# Mutating an antibody Fv against a DUF2187 domain-containing protein

The target is a DUF2187 domain-containing protein from Bacillales.

Target sequence: MSVNEFFDWKINLDDELYAVIDEKARKMVVMGDFMELTAVLWLDRNDVLQLKPTWDCVISIDDATKQITIRSAASLNMKEEC

Starting Fv, numbered sequentially within each chain: VH: QVQLVQSGAEVKKPGSSVKVSCKASGGTLSNSVVSWVRQAPGQGLEWMGWIFVEYGIANYAQKFQGRVIITADESSNTAYMELNSLKSEDTAVYYCAKAGHFRRDGREYVDGSRLDIWGQGTMVTVSS VL: DIVLTQTPLSLPVSLGDQASISCRSSQSLLAKSGETSLHWYLQKPGQSPKLLIYKVSNRASGVPDRFSGSGSGTDFTLKISRVEAEDLGVYFCSQLHKPPTLTFGAGTKLELK

Predicted starting complex, target first:
């Protein structure tokens, strides 16, 4: 599990997930093996964090601590839905 | 079928910059990843970086970090690669390549590891 | 960085020969998902590279069945059962096992004796 800081948020990722952050664009992509897109995060015009999960992930959000955990569905041996 | 058409050959002096364009037709780049790959004369393929076009997020090979800028313009369906501070060893053919897609359960996904469609290449010659 | 080592660097053949090209990775390319991001490209003289085989053994659209790929872990092989003139050129393997870095092998030139 790795921790990636994205503005005020902590983004916790499974070991097989990778992040690329573009601070100027205020965006982050989370991808798995083969650059398979797992989630996209961004701050909107009102500085509200937006999250678009894609296929094959499990996401938990703790708004009180400003933490998000993203797990690959494959690593949790869960069904294909995210 | 998607086709990628790149801008024409360029001759540059050391220390200058070059910007190569890569325009798609027959489909959109917006839902894809575009990689840039170069090939010096008589040499192999060297990956330079990629861009997730829809999100405008790029990443670069460490060798080119700080000298390369990869961008895309969704409205013109065109990706760009700019290489700064040119040296003679930057003489090469520069290719853009679009990542492949696959379908699973009626949905379409990007496979960024697989370069399906390649542009024709742009020769950039750096000489005094 | 993951290094891909191709052998041989040059492979002289006669038309109709079998050909075998090796790609060896410095690290295992077996992902936790069970998939492997090892691909093969053919660059014919004067042309751009074209995808030939993806994920070790899957032929790209339009690729004849005389091409086959195999291997696992660190050792991968591309085979051509009967070389034709249109198969001549340089073959590259590639990998993107752990994004975001994509690398290529140095290439194997398939050429007439």
């Amino acid at each position: 599990m790795s921790v990636n800081e994205f503005f005020d948020w902590k983004i916790n990722l499974d070991d097989e997930l990778y992040a690329v952050i573009d601070e100027k664009a205020r965006k982050m992509v989370v991808m798995g093996d083969f650059m398979e897109l797992t989630a996209v995060l961004w701050l909107d015009r009102n500085d509200v964090l937006q999250l678009k999960p894609t296929w094959d992930c499990v996401i938990s959000i703790d708004d009180a601590t400003k933490q998000i955990t993203i797990r690959s569905a494959a690593s949790l041996n869960m069904k294909e839905e995210c | 079928q998607v086709q990628l058409v790149q801008s024409g050959a360029e001759v540059k002096k050391p220390g200058s910059s070059v910007k190569v364009s890569c325009k798609a037709s027959g489909g959109t780049l917006s839902n894809s990843v575009v990689s840039w790959v170069r090939q010096a004369p008589g040499q192999g393929l060297e990956w330079m970086g990629w861009i997730f076009v829809e999100y405008g997020i790029a990443n670069y090979a460490q060798k080119f970090q700080g000298r390369v800028i990869i961008t895309a313009d969704e409205s013109s369906n065109t990706a760009y690669m700019e290489l700064n501070s040119l040296k003679s060893e930057d003489t090469a053919v520069y290719y853009c390549a679009k990542a492949g897609h696959f379908r699973r359960d009626g949905r379409e996904y990007v496979d960024g590891s697989r370069l399906d469609i390649w542009g024709q290449g742009t020769m950039v010659t750096v000489s005094s | 960085d993951i290094v891909l080592t191709q052998t041989p660097l040059s492979l002289p053949v006669s038309l109709g020969d079998q050909a075998s090209i090796s790609c060896r990775s410095s690290q295992s390319l077996l992902a936790k998902s069970g998939e492997t991001s090892l691909h093969w490209y053919l660059q014919k003289p004067g042309q751009s590279p074209k995808l030939l085989i993806y994920k070790v053994s899957n032929r790209a659209s339009g690729v004849p069945d005389r091409f086959s790929g195999s291997g696992s872990g660190t050792d991968f092989t591309l085979k051509i059962s009967r070389v034709e003139a249109e198969d001549l050129g340089v073959y590259f393997c590639s990998q993107l096992h752990k994004p975001p870095t994509l690398t290529f092998g140095a290439g194997t030139k398939l050429e007439l004796k």

All structures and binding outcomes here are computational estimates, and none has been measured.

## 1. VH I57->E + VL L96->F + VL K98->L

In the starting design, which is the initial template, VH I57 lies against target V20, D22, K27, M28 and V29. VL L96 touches target M35, and VL K98 touches target Y18. The mutant is predicted to destabilize the complex greatly and yields no reliable pose. A glutamate among nonpolar side chains and beside target D22 is a plausible liability, but the three mutations cannot be separated.

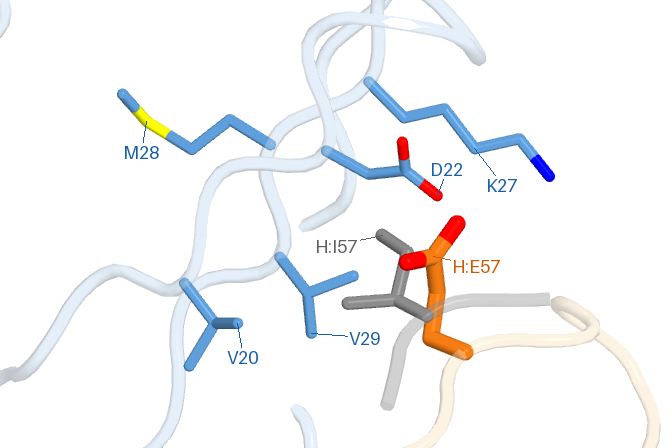
VH I57->E near target V20, D22, K27, M28 and V29, with the old side chain gray, the new one orange and target residues blue. Here and below, any dashes link polar atoms that lie close in one sampled model; the description keeps to bonds found in a majority of the models.

## 2. VH Y55->Q + VL T36->I + VL L96->K

VH Y55 in CDR-H2 makes a backbone hydrogen bond with target K27 and contacts L37 and V40. VL T36 grazes target F34, and VL L96 meets target M35. Predicted binding is essentially unchanged, and the template stays. VH Q55 keeps the tyrosine's contacts and adds target V29, while VL I36 makes no lasting contact. VL K96 forms a salt bridge with target D33, perhaps offset by lost packing on M35 and a lost bridge between VH R104 and target E36.

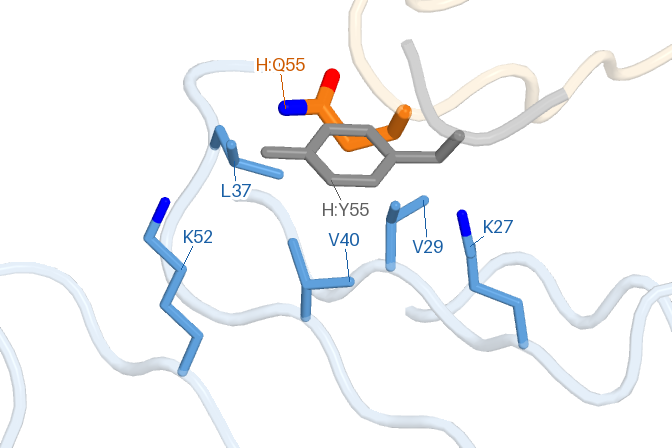
VH Y55->Q with target K27, V29, L37, V40 and K52.

## 3. VH I57->Y + VH G112->L + VL S37->I

VH I57 covers the patch around target V29. VH G112 in CDR-H3 hydrogen-bonds backbone to backbone with target F34, which VL S37 also touches. The result is a large predicted loss, with no dependable pose. Each replacement adds bulk at an existing contact, so crowding is a likely cause.

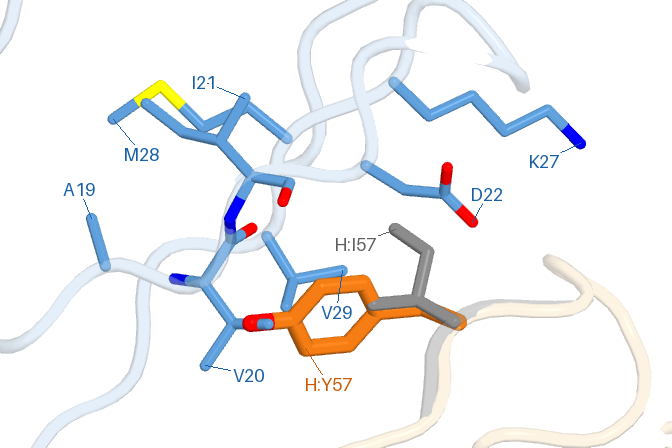
VH I57->Y, overlaid on the template's pose, near target V20, D22, K27 and V29.

## 4. VL L96->M

VL L96 in CDR-L3 rests on target M35. Predicted binding is unchanged, so leucine is retained. Methionine makes the same contact, suggesting that either nonpolar side chain serves.

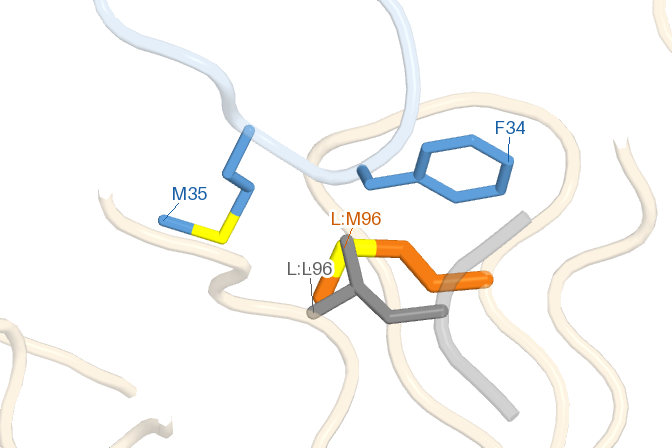
VL L96->M beside target F34 and M35.

## 5. VH Y55->K + VH D105->N

VH Y55 contacts target K27, L37 and V40, whereas VH D105 has no regular partner. Predicted binding is reduced. VH K55 keeps the backbone bond and target V40 but loses L37, and VH N105 stays unengaged. VH Y109 also loses its packing on target W55. A positive charge near target K27 and K52 may be unfavorable, though it is not tested alone.

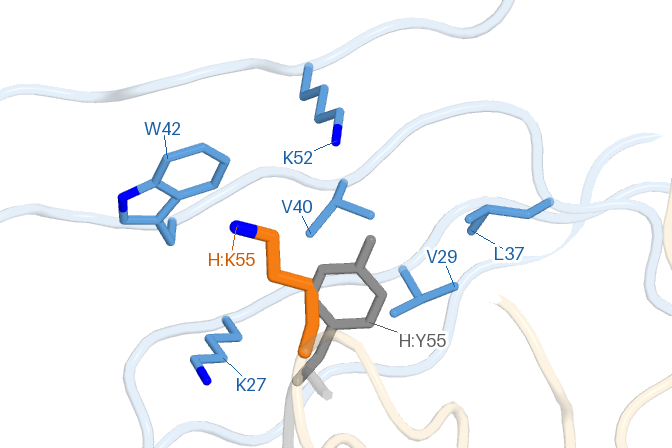
VH Y55->K among target K27, L37, V40 and K52.

## 6. VH F52->Y

VH F52 in CDR-H2 sits on target V29, M31 and M35. The mutant is predicted to be neutral and is not adopted. Tyrosine gives up target M31, reaches L37 and hydrogen-bonds to the M35 backbone, apparently an even trade.

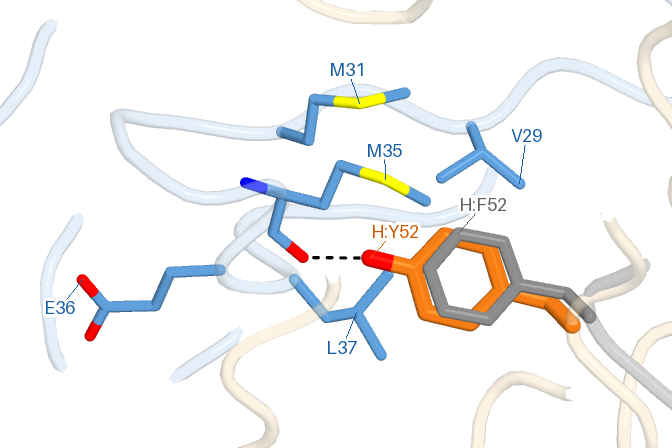
VH F52->Y with target V29, M31, M35 and L37.

## 7. VH F52->V + VL P99->D

Both original residues touch target M31, with VH F52 also covering V29 and M35, and VL P99 covering Y18. The pair is predicted to destabilize the complex. VH V52 only brushes target M31, and VL D99 has no steady partner. The likely cost is reduced coverage of this hydrophobic surface.

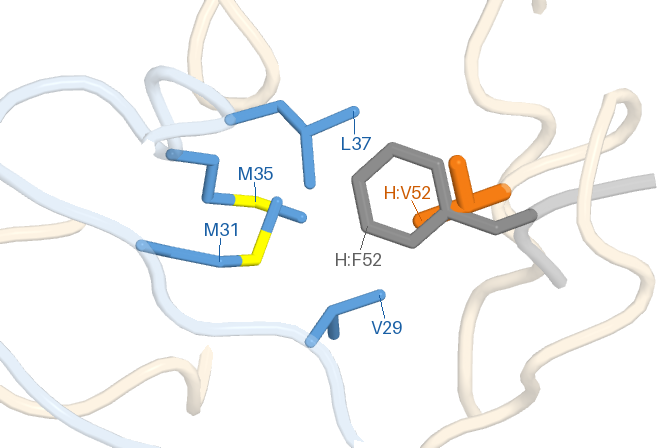
VH F52->V facing target V29, M31, M35 and L37.

## 8. VH R107->K

VH R107 in CDR-H3 leans on target W55. There is no appreciable predicted change, and arginine stays. Lysine makes the same contact, so the guanidinium group seems dispensable.

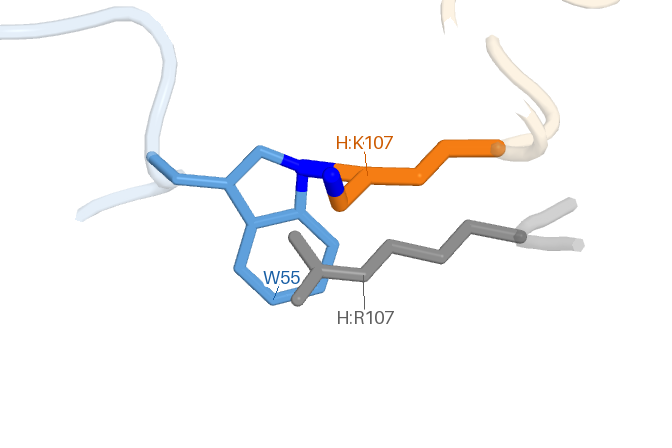
VH R107->K next to target W55.

## 9. VH I57->V

VH I57 in CDR-H2 spans target V20, D22 and K27 to V29. This mutation is predicted to stabilize the complex, and the mutant becomes the template. Valine keeps target D22, K27 and V29 but loses V20 and M28, and the bridge from VH R104 to target E36 disappears. These contacts do not explain the gain. A smaller side chain may simply fit better, consistent with the predicted losses in mutants bearing glutamate or tyrosine here.

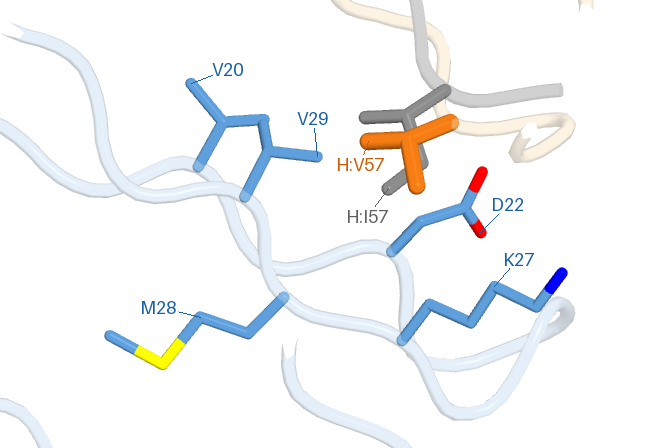
VH I57->V with target V20, D22, K27, M28 and V29.

## 10. VH W50->L + VL P100->Y

VH W50 covers target V20, M31 and M35, and VL P100 touches target V20. Predicted binding is reduced, and the pose shifts. VH L50 retains only target M35, while VL Y100 contacts target Y18 and D33 and hydrogen-bonds to the E16 backbone. VH V33 and F52 both lose target M35, so the new contacts probably fail to repay the disturbed hydrophobic packing.

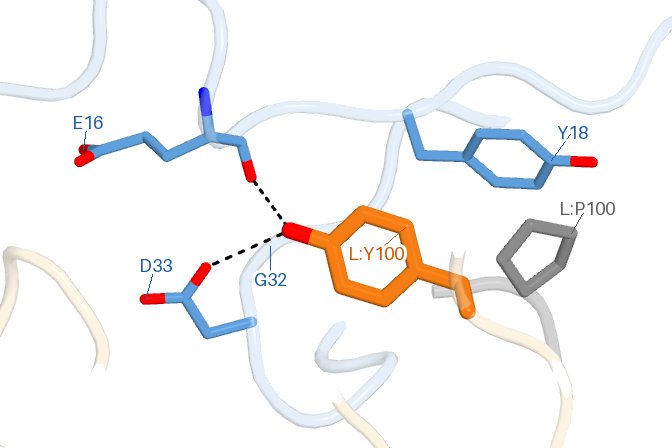
VL P100->Y near target E16, Y18 and D33, with the template overlaid on the new pose.

## 11. VH Y55->R + VH Y109->L

In the current template, VH Y55 hydrogen-bonds to target K52 in addition to contacting K27, L37 and V40. VH Y109 lies against target E36 and W55. The mutant brings a predicted loss. VH R55 replaces the bond to target K52 with a close approach of like charges, and VL is unaltered, while VH L109 keeps target E36 but not W55. Repulsion would also fit the earlier lysine mutant at VH 55, although both mutants lose packing on target W55 as well.

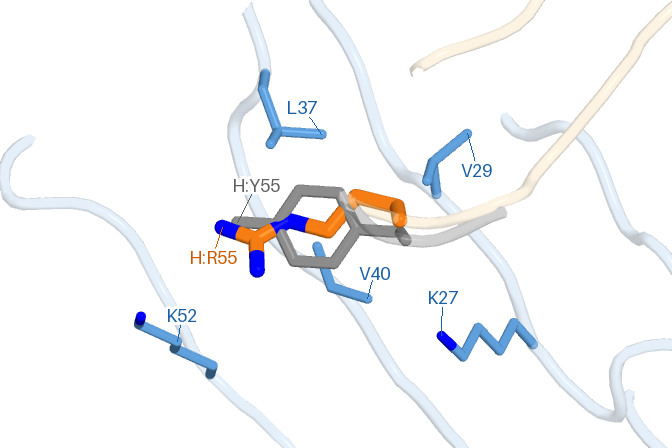
VH Y55->R with target K27, L37, V40 and K52.

## 12. VH F102->H + VH D105->Y

Neither of these CDR-H3 residues has a persistent target contact. Predicted binding is improved, and both mutations enter the template. VH H102 meets target F34 and E36 and hydrogen-bonds to E36, while VH R104 regains its salt bridge to that glutamate. VH Y105 remains unengaged. The contacts point to the histidine, a ring that can also donate a hydrogen bond, but removing the aspartate's charge could contribute.

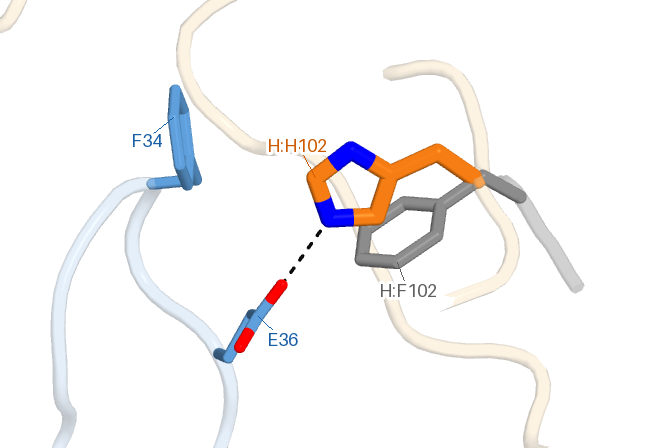
VH F102->H beside target F34 and E36.

## 13. VH Y109->K + VH D111->S + VL A31->L

VH Y109 now touches only target E36, VH D111 touches target F34, and VL A31 grazes target D33. The combination gives a predicted gain and becomes the template. VH K109 forms a salt bridge with target D56, hydrogen-bonds to T54 and the L37 backbone, and lies along E36 and W55. VH S111 hydrogen-bonds to the target F34 backbone and contacts E36, while VL L31 covers target D33 and F34. Adding a positive charge and removing a negative one probably suits this acidic region, though no single mutation can be credited.

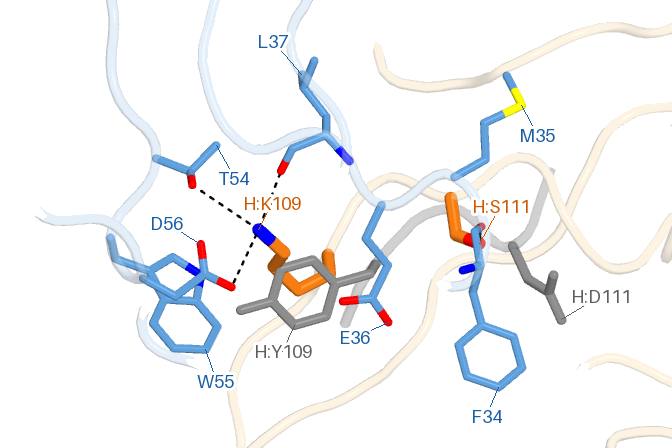
VH Y109->K + VH D111->S with target F34, E36, L37, T54, W55 and D56.

## 14. VH F52->Y

In this template, VH F52 contacts target V29, M31, M35 and L37. Predicted binding is again unchanged, and phenylalanine stays. Tyrosine trades target M31 for a hydrogen bond to the M35 backbone, while VH G112 loses its own bond to that residue. The ring appears to matter more than the hydroxyl.

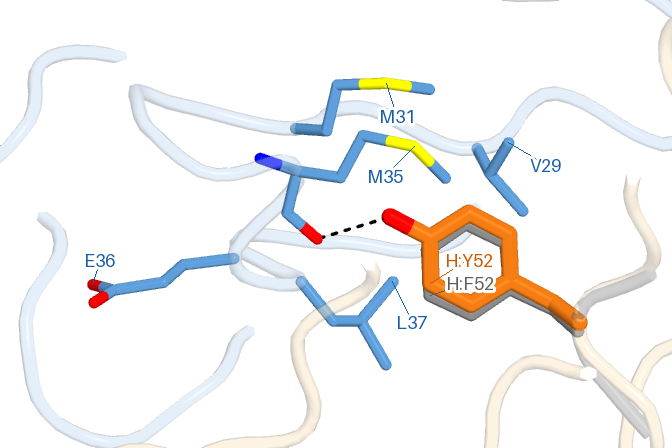
VH F52->Y against target V29, M31, M35 and L37.

## 15. VH R107->S + VH V110->I + VH S113->D

VH R107 touches target W55. VH V110 and S113 contact target L37 and F34, respectively, each with a backbone-to-backbone hydrogen bond. The mutant is predicted to bind about as well as the template, which is kept. All three positions retain their packing, but backbone bonds from VH 108, 112 and 113 are lost. The contacts do not show why this costs so little.

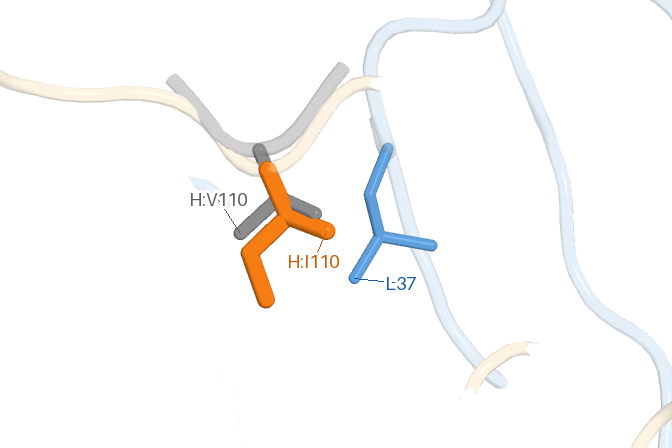
VH V110->I beside target L37.

## 16. VH R103->K + VH S111->V + VH G112->F

VH R103 has no steady partner. VH S111 hydrogen-bonds to the backbone of target F34, and VH G112 to those of F34 and M35. Predicted binding is sharply reduced. These bonds vanish, although VH V111 touches target F34 and VH F112 contacts target M31, M35 and E36. VH K103 stays unengaged. VH V33 and W50 lose target M35, and VH F52 loses M31, suggesting that the new ring displaces them. Both mutants that enlarge VH G112 show large predicted losses, though neither isolates it.

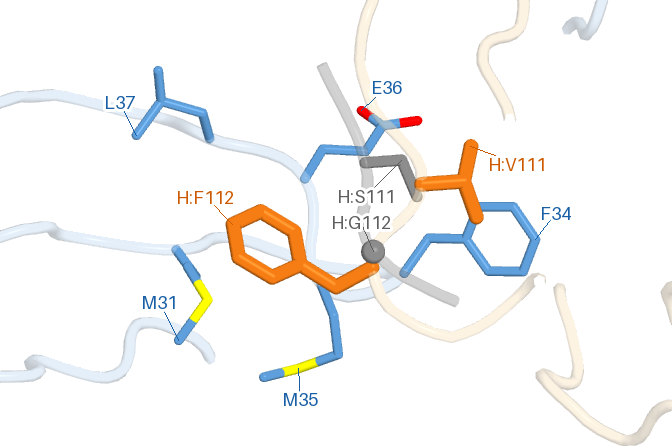
VH G112->F + VH S111->V with target M31, F34, M35, E36 and L37.

## 17. VH Y105->R + VH R107->K + VL E35->K

VH Y105 skims target N77, M78 and E81, VH R107 touches target W55, and VL E35 touches target F34. Predicted binding is unchanged, so the template stands. VH R105 hydrogen-bonds to target N77, both lysines preserve the earlier contacts, and VH E108 loses its backbone bond to target W55. Extra positive charge at these sites seems to offer no net benefit.

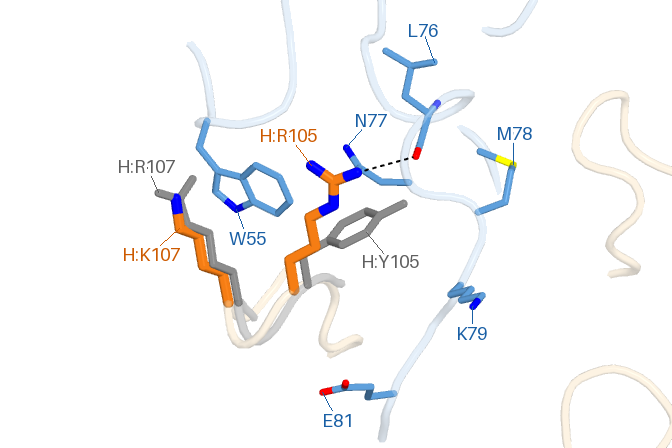
VH Y105->R + VH R107->K near target W55, N77, M78 and E81.

## What the predictions favor

The best design is the template from mutant 13, with a large predicted gain over the start. It carries VH I57->V + VH F102->H + VH D105->Y + VH Y109->K + VH D111->S + VL A31->L.

Final sequence: VH: QVQLVQSGAEVKKPGSSVKVSCKASGGTLSNSVVSWVRQAPGQGLEWMGWIFVEYGVANYAQKFQGRVIITADESSNTAYMELNSLKSEDTAVYYCAKAGHHRRYGREKVSGSRLDIWGQGTMVTVSS VL: DIVLTQTPLSLPVSLGDQASISCRSSQSLLLKSGETSLHWYLQKPGQSPKLLIYKVSNRASGVPDRFSGSGSGTDFTLKISRVEAEDLGVYFCSQLHKPPTLTFGAGTKLELK

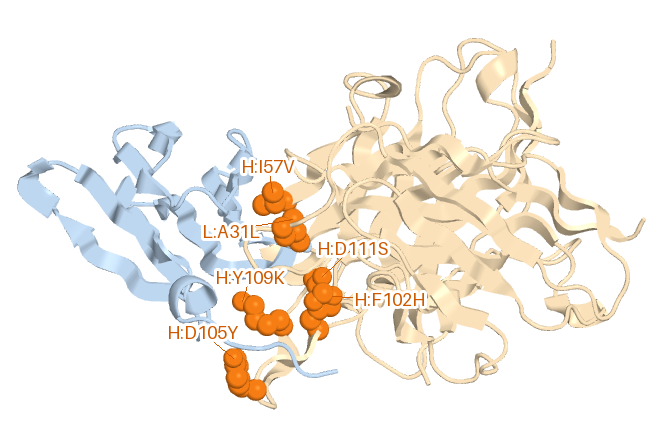
The final complex, with the target pale blue, the Fv pale orange and side chains that differ from the start as orange spheres.

The predictions favor aromatic residues at VH 50 and 52 over the hydrophobic surface of target V20, V29, M31 and M35, with a compact valine at VH 57. Leucine at VL 31 and 96 accompanies this packing around target F34.

In CDR-H3, they favor hydrogen-bond donors and positive charges aimed at acidic residues: VH H102 and R104 at target E36, and VH K109 at target D56. VH 110 to 113 bond to the target backbone at F34, M35 and L37, with serine at VH 111 and glycine at VH 112 in the favored arrangement. VH 107 and VL 96 tolerate several side chains.

Judging from combined mutations, the changes to avoid are bulk at VH 112, a large or acidic residue at VH 57, loss of the rings at VH 50 or 52, and a positive charge at VH 55 near target K52.